A binder for this YheU family protein from Bdellovibrio faces a mixed chemical problem. It must cover a nonpolar surface formed by helix, strand and loop residues, while also accommodating the serines and charged side chains around it.

Target sequence: MASEKRIALTNFVEIPMTALSDSILSGFIESFVRHHYPSSSESILIQKAIEVRTEIQNKELLIYFDLSDDTVHLIRAAKAYKKAL

Starting minibinder, 93 residues: MSKKLKKKLEKNKDKINFKFFAIFAIANKLESDGKEAESLIKRLLEEVNELAEILKGFGVDEDFEKLKEAVKNRNIEEVKRLLDEIYKKLFEN

This is the structural model for those sequences.
Amino acid sequence: MASEKRIALTNFVEIPMTALSDSILSGFIESFVRHHYPSSSESILIQKAIEVRTEIQNKELLIYFDLSDDTVHLIRAAKAYKKAL
Amino acid sequence: MSKKLKKKLEKNKDKINFKFFAIFAIANKLESDGKEAESLIKRLLEEVNELAEILKGFGVDEDFEKLKEAVKNRNIEEVKRLLDEIYKKLFEN
């Protein structure tokens, strides 16, 4: 029997970093940080992109894709375990 | 690429980046999850078709036809290769 947690996990796809094209991952991170820090300077955006990439590499940030609406979520691993996302 | 096409590409860069990422994500899910392959193939084709329409006329139309065929054939390695190649043609020469 599927629980609400299982239904939510079925709608989300975790994307392992090792399976990604470097170019496509870099483009995603660039656009993600531009979206989340729209008033920041280019140098700050570059710094944020490096931090995000490092946190994904260290599995401190997890990438989830929501199949229902084509949105991408970066979720801290500690938060994901608590909330079962 | 013409100046008009370069402006259109830059205007839509974030949308395009997110769609490439989405397509790559679904392809990875297909590779790891055989139980839902048919629904994921349908979803993958839908996303590929949408991206192909956005990028129609950018010099990658034939590449997208090959990509659609790779999806239909469940050749996920070819899907990933073509996605990377198309992205580089658009943004990295």

All structures and all changes in binding described here are computational predictions, and none has been checked by experiment.

In the starting model, binder helix 1 lies across the site, with Phe18, Phe21 and Phe24 against nonpolar target residues including Leu20, Ile24 and Phe28. Binder helix 2 reaches target Asp70, and helix 4 meets target Ser21, Ser23 and Ile24. Each candidate is made from, and compared with, the reference, meaning the best design up to that point.

Set against the reference, F21I+F24Y is predicted to bind about equally well. Binder Ile21 keeps target Leu20, Phe28 and Val72 but no longer reaches Ile15, Ile24 or Ile63, while binder Tyr24 keeps Leu20 and Ile24 and loses Ser21. The retained nonpolar contacts appear sufficient, but the pair is not carried forward.

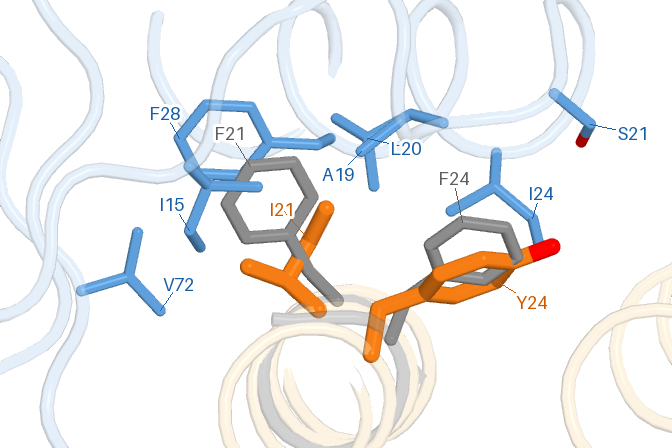
F21I+F24Y near target Leu20, Ile24, Phe28 and Val72, with old side chains in gray, new ones in orange and target residues in blue. These views use one predicted model apiece and draw its polar contacts as dashes; the text follows the consensus of the predictions, so the two can differ.

The effect of F18V+F24A is to reduce predicted binding. Binder Val18 loses the hold that phenylalanine has on target Phe28, Ser31 and Phe32, and binder Ala24 only grazes Ala19 and Leu20. Small contacts gained elsewhere probably cannot replace two aromatic rings, although the cost cannot be apportioned between them.

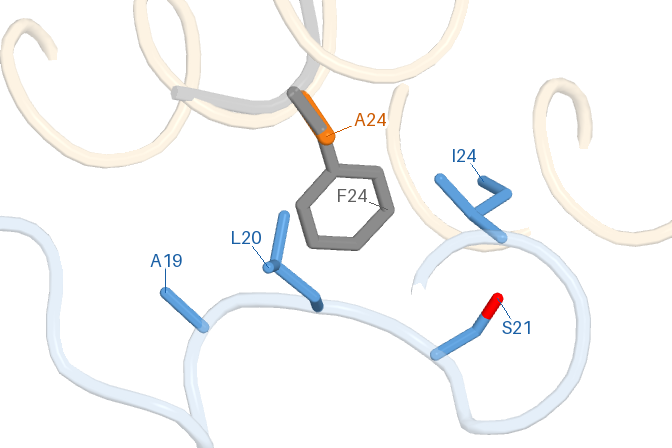
F24A beside target Ala19, Leu20, Ser21 and Ile24.

For K13V, predicted binding is essentially unchanged, and the reference stands. The salt bridge from binder Lys13 to target Glu30 disappears, and valine merely brushes Ser31 and Arg34. That ion pair seems to contribute little, as is common where water competes for the charges.

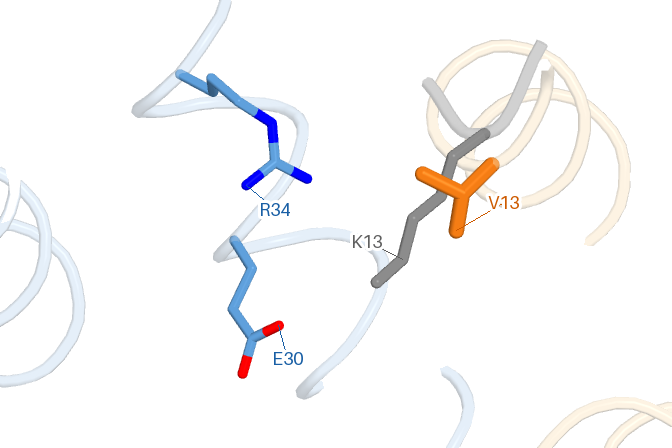
K13V with target Glu30 and Arg34.

The computed outcome for F18K is a large loss. Lysine makes no lasting contact with the target patch of Phe28, Ser31 and Phe32, and binder Asp14 and Asn17 also lose polar links in this region. Together with the valine result, this suggests that the ring at position 18 anchors its neighbors as well as covering the patch.

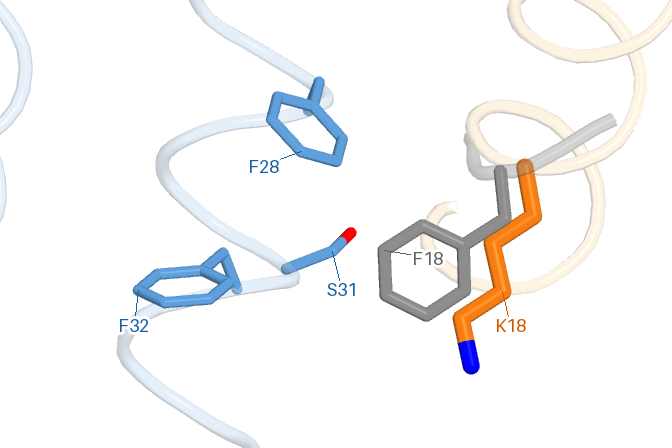
F18K facing target Phe28, Ser31 and Phe32.

Compared with the reference, K13W+D84S is predicted to be far inferior. In the reference, binder Lys13 pairs with target Glu30 and binder Asp84 hydrogen-bonds to target Ser21. The candidate cannot be placed reliably on the target, so no new contacts explain the result, and either mutation could be responsible.

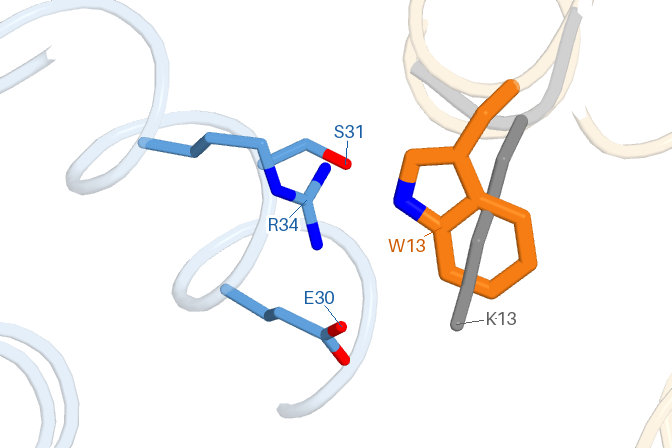
K13W laid onto the earlier design's pose, near target Glu30, Ser31 and Arg34.

K13Y+E92Y leaves modelled binding much as it is, and is not adopted. Binder Tyr13 replaces the salt bridge with a hydrogen bond to target Glu30 and rests against Glu30 and Arg34. In the binder's terminal loop, Tyr92 exchanges a hydrogen bond to target Ser23 for simple packing. Both positions evidently have room for a ring.

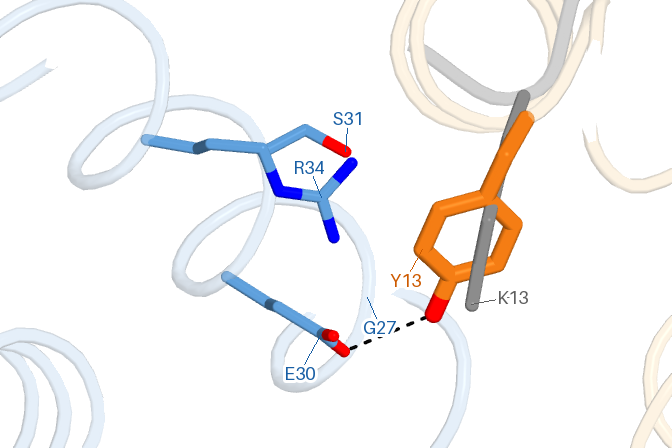
K13Y among target Gly27, Glu30, Ser31 and Arg34.

With F21W+E36R, predicted binding deteriorates sharply. Binder Trp21 keeps most of the phenylalanine's partners, trading target Ile24 for Leu25, while binder Phe24 loses target Ser21. Binder loop position 36 has no stable target contact before or after. The larger indole may fit poorly, but the contacts do not show why, and an indirect effect of the charge reversal is possible.

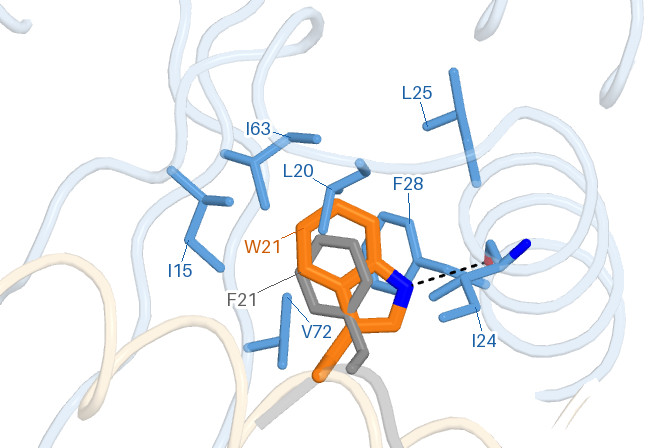
F21W surrounded by target Ile15, Leu20, Leu25, Phe28, Ile63 and Val72.

The predicted result for N17R+F24Y is a loss. Binder Asn17 hydrogen-bonds to target Ser31 and the backbone of Gly27; arginine gives up both bonds and forms a salt bridge with Glu30. Binder Tyr24 again loses target Ser21, and binder Asp14 loses its ion pair with target Arg34. Because F24Y also occurs in a neutral candidate, removal of the short amide is the likelier cause.

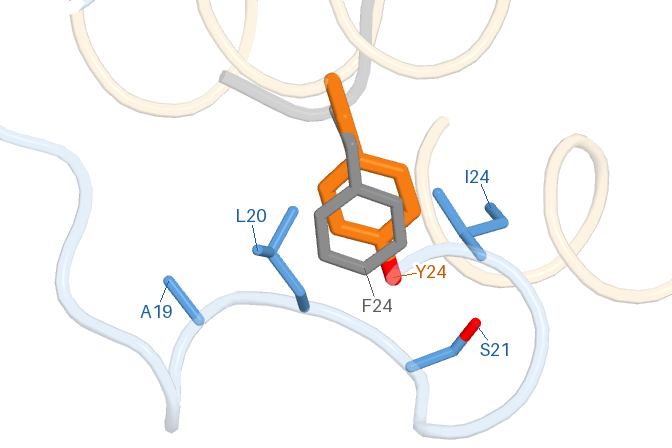
F24Y next to target Ala19, Leu20, Ser21 and Ile24.

D61E is computed to be about level with the reference, which is retained. This position in binder helix 3 does not engage the target with either acid, so little change would be expected.

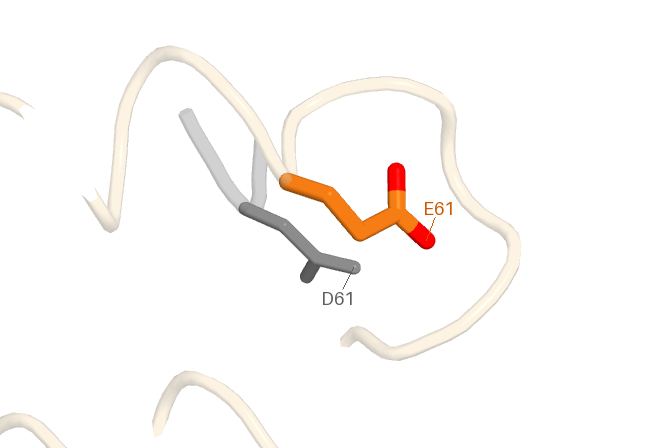
D61E, with no target residue close enough to be drawn.

A22T+N28F boosts predicted binding and becomes the reference. Binder Thr22 keeps the alanine's contact with target Phe65 and adds Asp70. Binder Asn28 only skims the target, whereas phenylalanine there lies against Val13, Ile15, Pro16 and Ala19. Covering this nonpolar strand and loop surface is a plausible source of the gain, though neither mutation is tested alone.

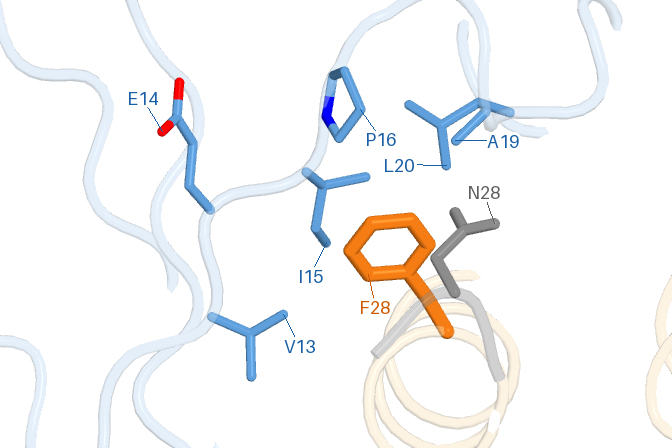
N28F alongside target Val13, Ile15, Pro16 and Ala19.

For I26E+R43G, predicted binding persists about unchanged, and neither mutation is kept. Binder Gly43 forfeits the arginine's salt bridge to target Asp70 and its hydrogen bond to the Leu67 backbone. Binder Glu26 touches target Phe65 but brings a like charge near Asp70. The contacts do not explain this tolerance well, unless those polar interactions are worth little.

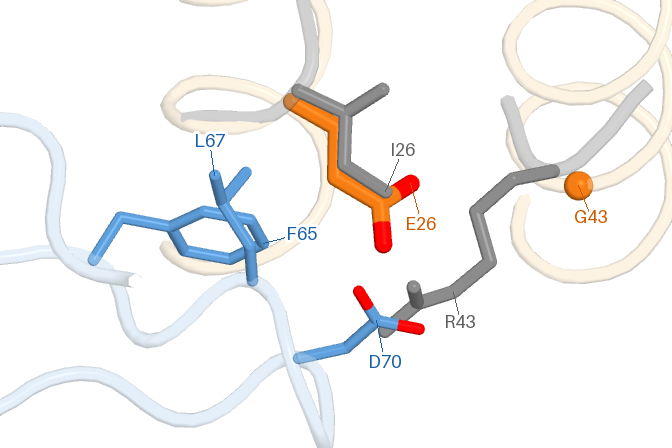
R43G and I26E near target Phe65, Leu67 and Asp70.

The modelled outcome for D14W+A25F is a heavy loss. Binder Trp14 reaches target Phe32 and His35 but sacrifices the aspartate's hydrogen bond to Ser31 and salt bridge to Arg34. Binder Phe25 adds target Val13 and Ile15 to the alanine's contact with Phe65. Meanwhile binder Phe18 loses target Ser31 and Phe32, and binder Phe28 loses target Val13, suggesting that the added bulk displaces established contacts.

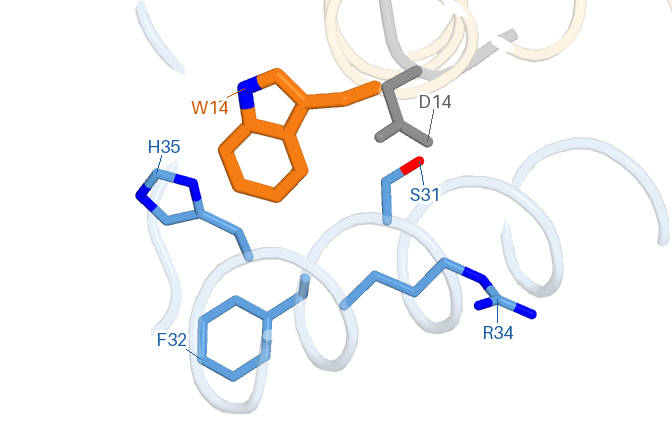
D14W with target Ser31, Phe32, Arg34 and His35.

Set against the reference, Y87H shows indistinguishable predicted binding and is left aside. Histidine in binder helix 4 preserves the packing against target Ser23 and Ile24 and adds hydrogen bonds to the Ser23 side chain and backbone. Binder Phe24, however, loses target Ile24, which may offset any benefit.

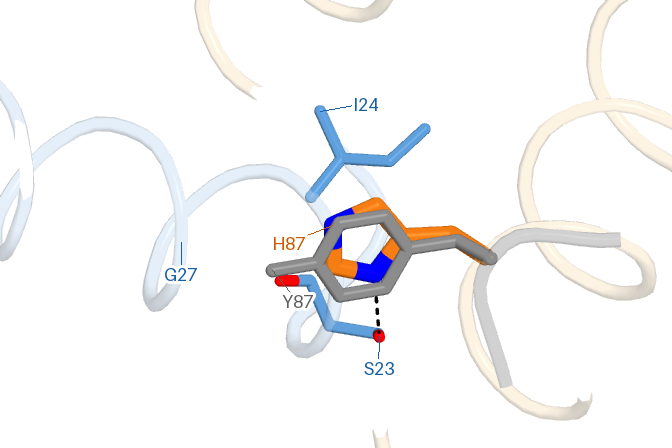
Y87H beside target Ser23, Ile24 and Gly27.

E92K makes no appreciable difference to predicted binding, so the reference holds. The binder glutamate's hydrogen bond to target Ser23 gives way to a glancing contact. As with tyrosine here, that bond appears dispensable.

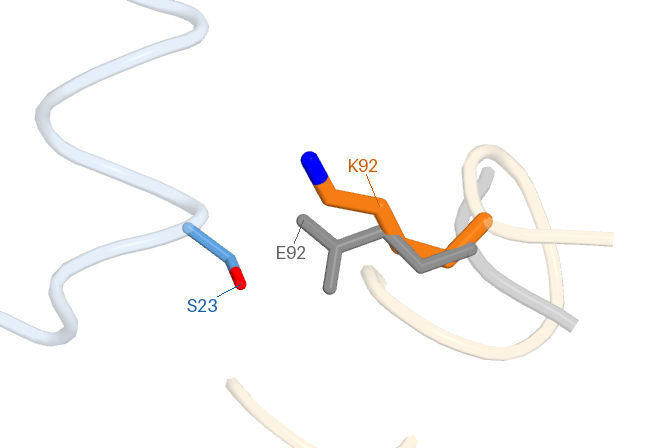
E92K near target Ser23.

With D14L+F21W, computed binding falls steeply. Binder Leu14 touches target Ser31 but cannot hydrogen-bond to it or pair with Arg34. Binder Trp21 loses target Leu20 and Phe65, and binder Phe18, Phe20 and Phe28 each shed a contact. Both positions have changed in earlier large losses, so both are suspect, but neither effect is isolated.

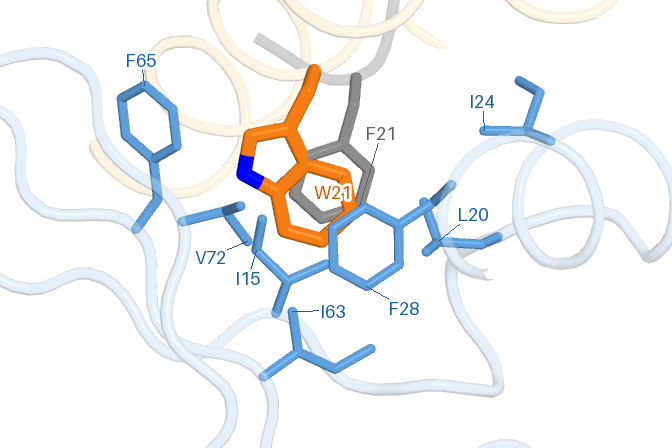
F21W among target Ile15, Leu20, Phe28, Ile63, Phe65 and Val72.

The predicted outcome for F21M is a large gain, and it becomes the reference. Binder Met21 keeps target Leu20, Phe28 and Val72 and adds Leu25, while giving up Ile15, Ile63 and Phe65. Binder Thr22 leaves target Phe65 and hydrogen-bonds to the Asp70 backbone, and binder Ile26 now meets Phe65. A slender, flexible side chain may reach into this pocket while letting the helix settle better than a rigid ring does.

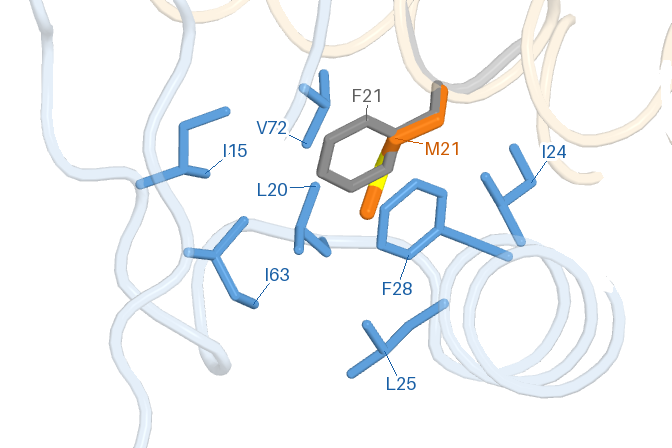
F21M with target Leu20, Leu25, Phe28, Val72 and neighboring residues.

Compared with this reference, K13H+A25M is predicted to bind far more weakly. Binder His13 loses the salt bridge to target Glu30, while binder Met25 adds target Ile15 and Leu20 to its contact with Phe65. Since valine and tyrosine at position 13 are tolerated without that bridge, crowding at position 25 is the more probable explanation, consistent with the phenylalanine result there.

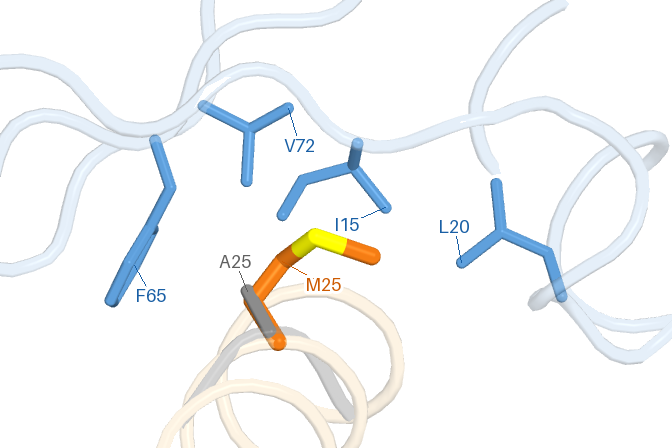
A25M near target Ile15, Leu20, Phe65 and Val72.

M21V reduces predicted binding and is not retained. Binder Val21 still touches target Leu20, Phe28 and Val72 but falls short of Leu25. Reach seems to matter, yet tryptophan also contacts Leu25 in a poorly performing candidate, so the methionine's advantage probably combines length with a narrow shape.

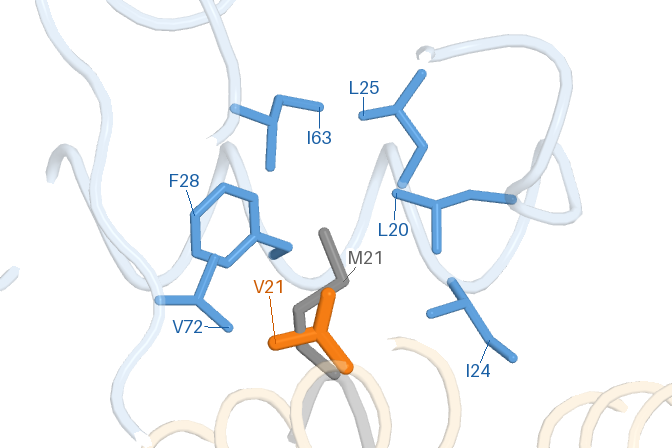
M21V facing target Leu20, Leu25, Phe28 and Val72.

The best design overall carries F21M+A22T+N28F. It is predicted to bind far better than the starting minibinder, and its interface is modelled with confidence.

Final sequence: MSKKLKKKLEKNKDKINFKFMTIFAIAFKLESDGKEAESLIKRLLEEVNELAEILKGFGVDEDFEKLKEAVKNRNIEEVKRLLDEIYKKLFEN

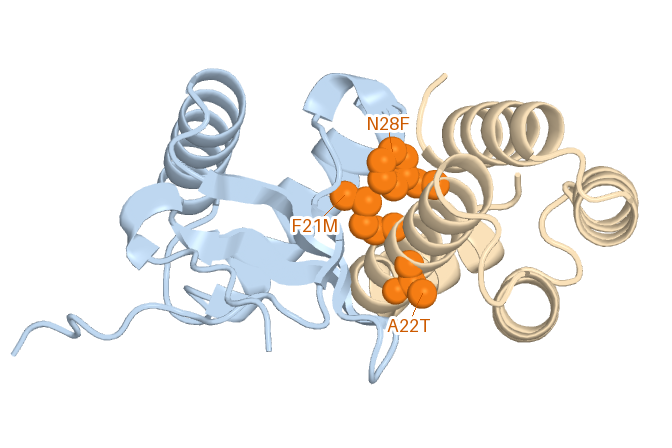
The whole final complex, with the target in pale blue, the binder in pale orange and side chains that differ from the start as orange spheres.

The predictions favor a binder whose first helix carries well-fitted nonpolar side chains. The clearest preferences are methionine at binder position 21, reaching target Leu20, Leu25, Phe28 and Val72, and phenylalanine at position 18, covering target Phe28 and Phe32. Binder Phe28 over target Val13, Ile15 and Pro16 is favored jointly with Thr22 beside target Asp70, and keeping a ring at binder position 24 appears prudent.

On evidence from paired mutations, the predictions also favor a small residue at binder position 25 and the short polar Asp14 and Asn17, which engage target Gly27, Ser31 and Arg34. Binder positions 13, 87 and 92 accept some substitutions without predicted gain. The changes to avoid are removal of the ring at 18, tryptophan or valine in place of Met21, extra bulk at 25, nonpolar replacements for Asp14 and arginine at 17. On this target, matching side-chain shape to the available space appears to matter more than adding contacts.